Scientist: The target is a kinesin light chain from Bdelloidea, possibly a single domain: MHSVFRIREIKPINKDNRLWQVDLSLTSDTDPELQTLTECLRNETFSTESGWYRLGALLITMGQFDNAYQVYEMLLKQTHDDWEKANIYHQLGRVQDYKGEYAESIRFNEKALEIKQKTLPPDDYNLAVTYNNIGLVYEKMSEYSKALSFGEKALEIKQKILPPNHPALANSYNNIGLVYDKMGEYSKALSFQEKALAIKQKCFPPNHPELAITYNNLSRVYTNMADYSKALLFCERALHIGQSSLPPNHPDLQKYQKDIESLRKKI

The starting design is a 74-residue minibinder: SRRRRRRAEREDELRFFLLILRILRRRHPGDARYDYAEEEARRILERLENDDDDFDEEDYYYLIELMDNFFRRR

Structure prediction before any mutation:
Amino acid sequence: MHSVFRIREIKPINKDNRLWQVDLSLTSDTDPELQTLTECLRNETFSTESGWYRLGALLITMGQFDNAYQVYEMLLKQTHDDWEKANIYHQLGRVQDYKGEYAESIRFNEKALEIKQKTLPPDDYNLAVTYNNIGLVYEKMSEYSKALSFGEKALEIKQKILPPNHPALANSYNNIGLVYDKMGEYSKALSFQEKALAIKQKCFPPNHPELAITYNNLSRVYTNMADYSKALLFCERALHIGQSSLPPNHPDLQKYQKDIESLRKKI
Amino acid sequence: SRRRRRRAEREDELRFFLLILRILRRRHPGDARYDYAEEEARRILERLENDDDDFDEEDYYYLIELMDNFFRRR
């Protein structure tokens, strides 16, 4: 299921066109909470910036990226507070990332970063969130040196302010390890992925889907190193967790099964 | 004060995040990733609602990072 909502109409509700009403309909729904949310949004007057901001976030959640971009672009033009602009730039960065408009995503995230750097201490977690997001976009652009630079900035902040086994550290290790794998730096990739795994094993139960992500990443690194026996071991672990934590037709399960078949032929 | 106003804003945003997570969970039945994320968000909100001195904006921004990453994993 891709979307529960369809925007039927966005219309002004006063003569100045400063207030807008969004007409939503459910495309298919048996969920009373979604029906209640639709009625709340339908009846809300979008005279407040928080109402428009929330509509944009819901549109992102539903995969309506062009509509979300339109909402946040309009909101940005009407917003005067720099901090609120930083939040809008954050969302625009997400939208453009999901749309594959990576250069635009970087520009929006850099605008958010500029505001945050003027108002926050240098070791604030909010800065690490922005650094992390920029690094992930550069990784998608195959700008690996920049991806590492920003990923390491995020990790440095987190190491100063978080306890050593915090799962947010594992996310940074995972992201840096992915970049090293793509650069062909497999020894470094393994080191970072093993650090991520060690933290996740302490934080999460053994069938937690976060572990499957790291096992799959280790499988990919070992595949790239032509160590097909270890690659198979970790891919089988990822599949095992996925079978207990994902629905049976989930794309990740199909991917793990296909990878296992391929690896078995190479052993 | 400014700090108290920031906490109230974070509380409202967390309630909205919980609504989004409940929508995602119901749209993706059997996907435990959304169950775990909802539990984490609810735990953070309970600390805020109890006016717990242990809350800081780090918990809120950790949740932001989690939410940012969901759609990157498809």

How does it sit?

Colleague: Its first helix lies against target R54 and T61, its second reaches target P209 and S245, and its third runs along target Y125, R94 and Y98. Every structure and binding effect here is computed rather than measured, and may be mistaken. Each trial mutates the binder and is compared with the reference, the best design so far.

Scientist: What happens with G30D and N69F together?

Colleague: The pair underperforms in silico. In a binder loop, D30 rests against target P247, which glycine only grazed. On the third helix, F69 meets target I213, whereas asparagine skimmed target N132 and L136. The pose shifts, and neither mutation can be blamed separately.

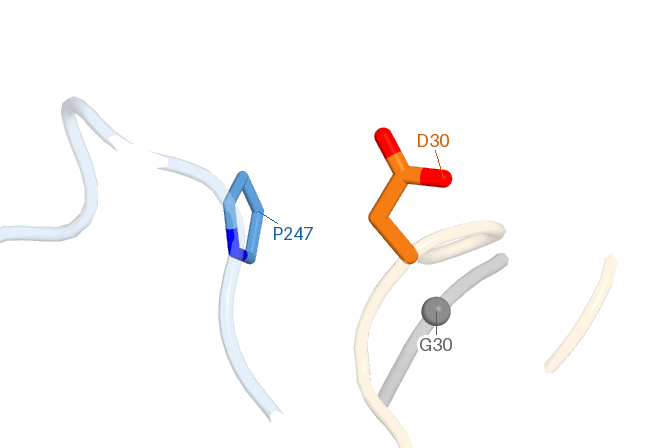
G30D beside target P247, with the old side chain gray, the new one orange and target residues blue. Here and below, any dashes link polar atoms that lie close in one sampled model; the text follows the consensus of the predictions, so the two can differ.

Scientist: And E58N, on the third helix?

Colleague: Predicted affinity increases, so this becomes the reference. Glutamate lay against target Y125 and I161; asparagine keeps Y125 and trades I161 for L162. A shorter, uncharged side chain may suit this largely nonpolar patch.

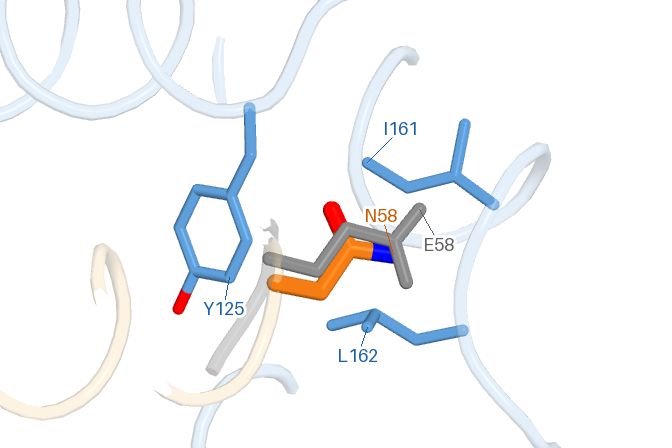
E58N with target Y125, I161 and L162.

Scientist: What does R33Y do on the second helix?

Colleague: Predicted affinity is about the same. Tyrosine keeps arginine's contact with target P209 and adds E210, but binder R27 loses a salt bridge to target E33. Gains and losses may cancel, and R33 stays.

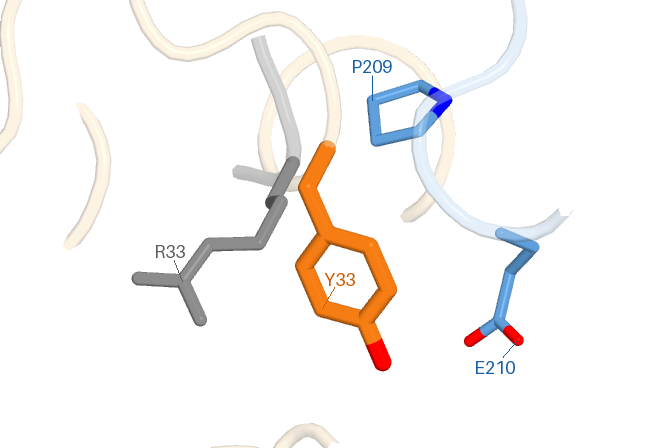
R33Y with target P209 and E210.

Scientist: How about E9R, on the first helix?

Colleague: It is computed to be neutral. Neither side chain makes a lasting contact with the target, which probably explains why reversing the charge matters so little. The reference is unchanged.

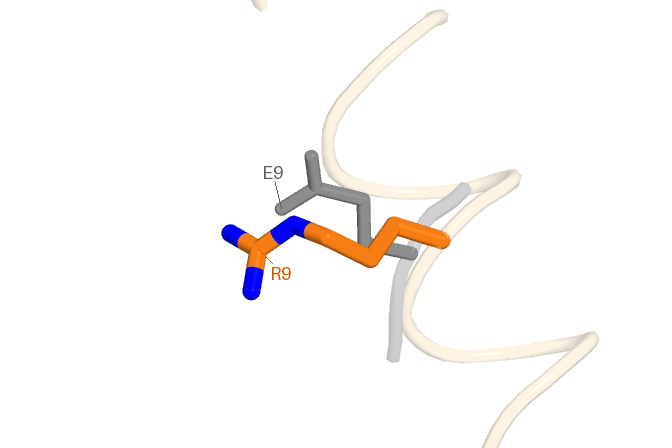
E9R, with no target residue near enough to draw.

Scientist: And L24R, further along that helix?

Colleague: Predicted affinity decreases. Both side chains lie against target T61, so the contacts don't explain it. Possibly a charge is poorly accommodated where leucine offered a nonpolar surface.

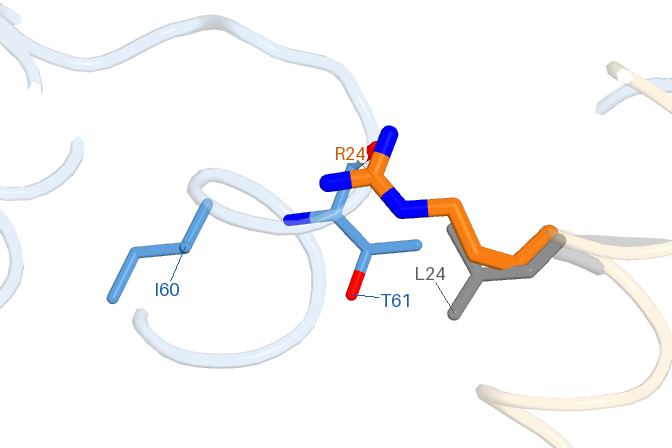
L24R with target I60 and T61.

Scientist: What about Y62R, on the third helix?

Colleague: That is computed to be unfavorable. The tyrosine ring spans target Y125, H166, P167 and A168, while arginine retains only P167. Binder N58 also leaves target Y125 and L162. A broad ring seems to fill this surface better than a flexible, charged chain.

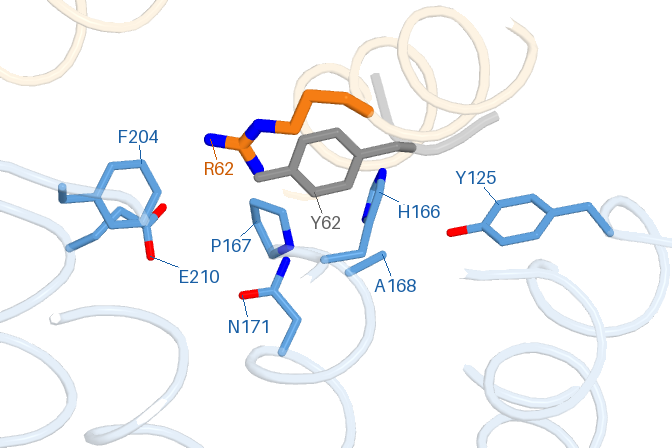
Y62R amid target residues including Y125, H166, P167 and A168.

Scientist: Suppose F16L comes with F70I.

Colleague: The pair matches the reference in silico and isn't kept. On the first helix, leucine touches target R54, A57 and L58, just as phenylalanine does, suggesting that a ring is optional. Position 70, on the third helix, has no persistent target contact either way.

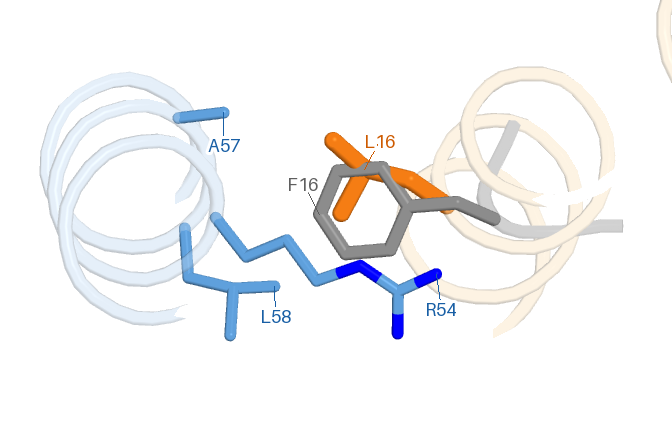
F16L with target R54, A57 and L58.

Scientist: What does D68Y do on the third helix?

Colleague: It underperforms in silico. Aspartate forms a salt bridge with target R94 and hydrogen bonds with target H90 and N133. Tyrosine leans against target R94, Y98, N133 and L136 and hydrogen-bonds to target D97, but that apparently cannot replace a compact, charged network.

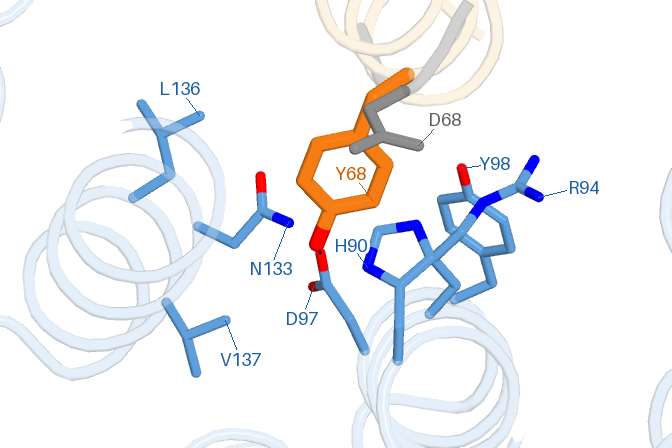
D68Y amid target residues including H90, R94, D97 and N133.

Scientist: And F71W, a turn further on?

Colleague: Predicted affinity hardly moves, so F71 stays. Both rings sit against target T61 and Y98. There seems to be room for the larger one, but it finds no new partner.

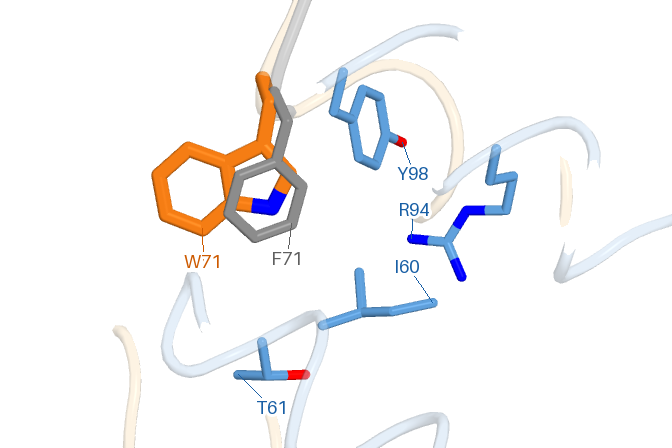
F71W with target I60, T61, R94 and Y98.

Scientist: How does E65N fare, in the same helix?

Colleague: Predicted affinity is lower. Glutamate hydrogen-bonds to target Y125 and forms a salt bridge with target K158. Asparagine gives up both, instead touching target A168 and hydrogen-bonding to target N171. The original pairing probably needs glutamate's reach and charge.

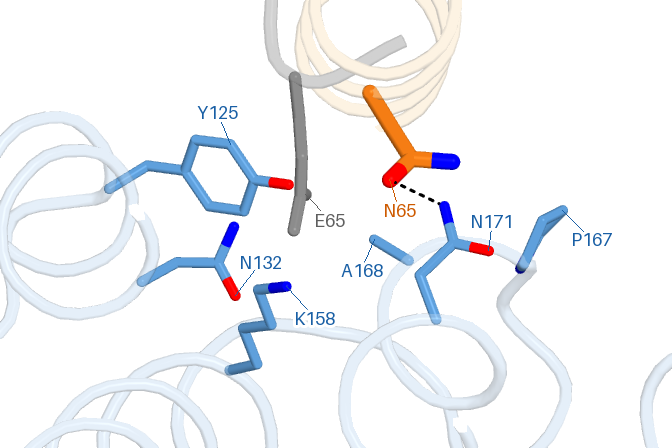
E65N amid target residues including Y125, K158, A168 and N171.

Scientist: Back at position 58, what about N58F?

Colleague: The mutation is computed to be unfavorable. Phenylalanine keeps target L162 but exchanges Y125 for H166, and binder Y62 loses target Y125 too. Since asparagine beats both glutamate and phenylalanine in the predictions, compact size may matter more here than hydrophobicity.

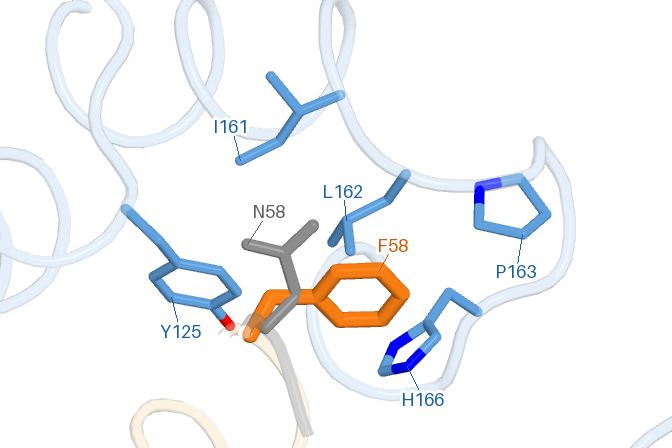
N58F amid target residues including Y125, L162 and H166.

Scientist: What if E9R is combined with I20Q?

Colleague: Together they outperform the reference in silico, and both are carried forward with N58. R9 still has no lasting target contact. At position 20 on the first helix, isoleucine simply rested against target T61, whereas glutamine hydrogen-bonds to it. E9R alone was neutral, so I20Q is the likelier cause, perhaps because its amide satisfies the threonine hydroxyl.

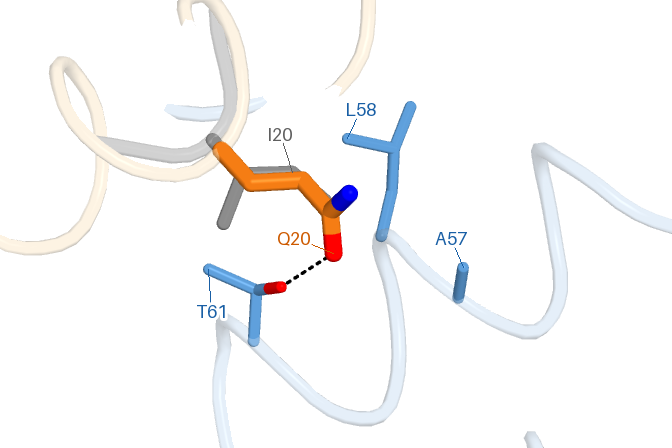
I20Q with target A57, L58 and T61.

Scientist: What happens with E65K?

Colleague: Predicted affinity decreases sharply. The bonds to target Y125 and K158 vanish, and lysine turns to target P167 and A168, forming a salt bridge with target E210. Binder N58 and Y61 lose contacts as well. Repulsion from target K158 may be unsettling this stretch of helix, and the new salt bridge doesn't compensate.

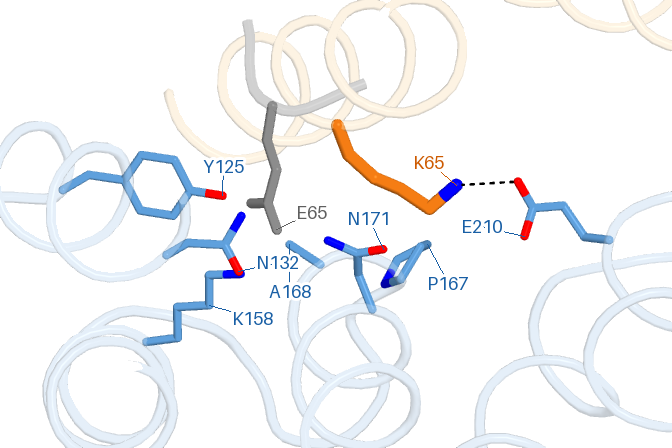
E65K amid target residues including Y125, K158 and E210.

Scientist: And R73S, in the binder's tail?

Colleague: Predicted affinity is essentially unchanged, and R73 stays. Arginine only brushes target K140, and serine has no stable partner, so this position appears to contribute little.

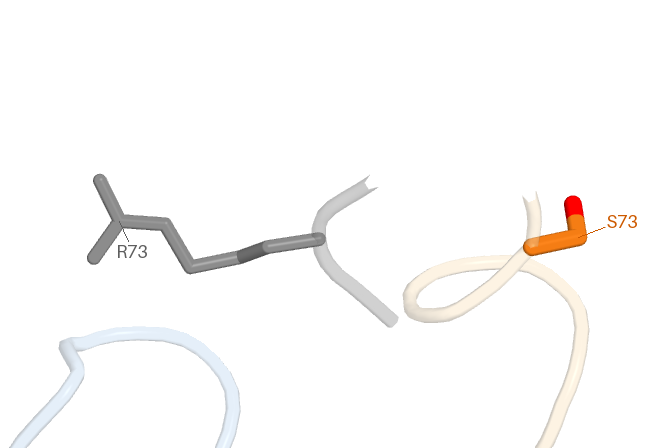
R73S, with the old binder overlaid on the new pose and no target residue near enough to draw.

Scientist: How do I23W and G30Y do together?

Colleague: They underperform in silico. On the first helix, tryptophan keeps isoleucine's contacts with target T61 and M62 but swaps C40 for E33. Y30, like glycine, only skims the target loop around P247. Binder D12 loses its salt bridge to target R54, and binder F16 leaves target A57 and L58. Tryptophan's bulk might displace the helix, but the two mutations aren't separated.

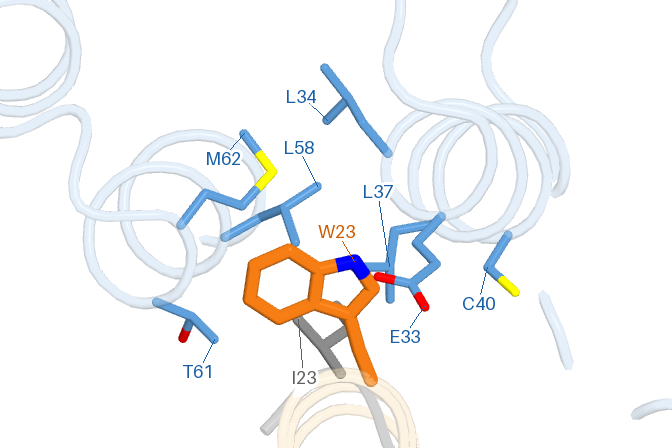
I23W amid target residues including E33, C40, T61 and M62.

Scientist: What about D12E, on the first helix?

Colleague: It is computed to make little difference, so D12 remains. Either acid forms the salt bridge with target R54, suggesting that side-chain length is flexible here.

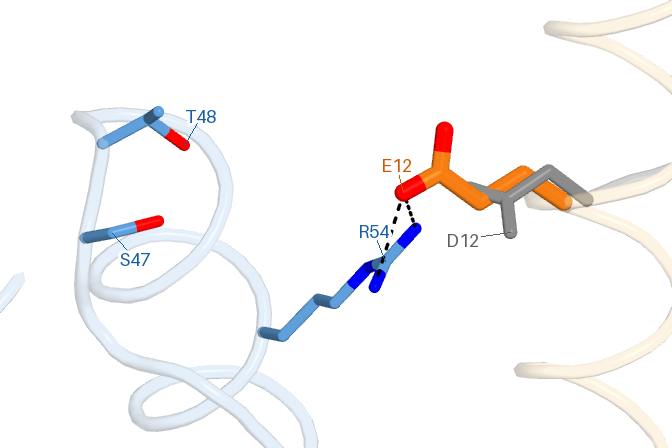
D12E with target S47, T48 and R54.

Scientist: And I23V together with E65K?

Colleague: Predicted affinity is far lower. Valine keeps target T61 and gains T36, but loses C40 and M62. Lysine again abandons target Y125 and K158 for the area around E210. E65K alone already causes a large predicted drop, so valine's effect can't be judged.

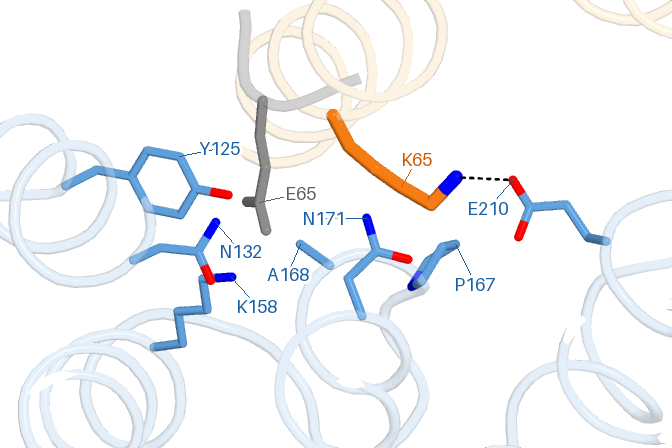
E65K amid target residues including Y125, K158, P167 and E210.

Scientist: Which design comes out best overall?

Colleague: The one carrying E9R, I20Q and E58N. Its predicted affinity is far higher than the starting design's, and its interface is modelled with confidence.

Its sequence is: SRRRRRRARREDELRFFLLQLRILRRRHPGDARYDYAEEEARRILERLENDDDDFDENDYYYLIELMDNFFRRR

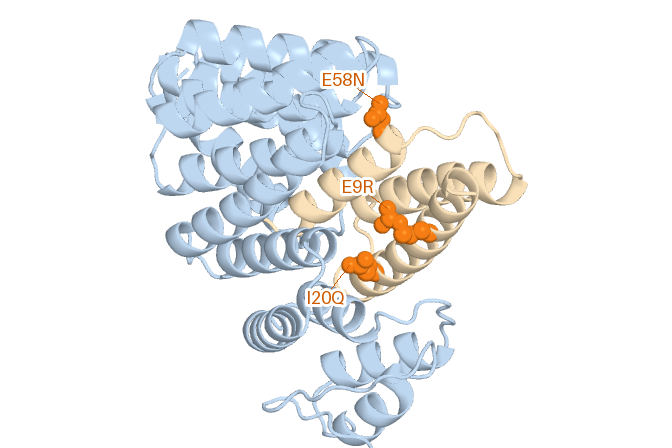
The final complex, with the target pale blue, the binder pale orange and side chains that differ from the start as orange spheres.

Scientist: So what does this target want from a binder?

Colleague: On the binder's third helix, the predictions favor glutamate at 65 for target Y125 and K158, and aspartate at 68 for target H90, R94 and N133. They also favor compact, neutral asparagine at 58, tyrosine at 62 against target Y125 and P167, and an aromatic ring at 71 against target T61 and Y98.

On the first helix, they favor an acid at 12 for target R54, nonpolar residues at 16, 23 and 24, and probably glutamine at 20 to hydrogen-bond with target T61. Binder R27, A32, Y36, Y61 and R72 also carry the modelled interface, though no trial changes them. Positions 9, 70 and 73 appear tolerant.

The predictions argue most strongly against lysine at 65, and also against asparagine there, arginine at 24 or 62, phenylalanine at 58 and tyrosine at 68. New contacts tend not to pay when they cost a well-matched charge pair or a broad ring contact.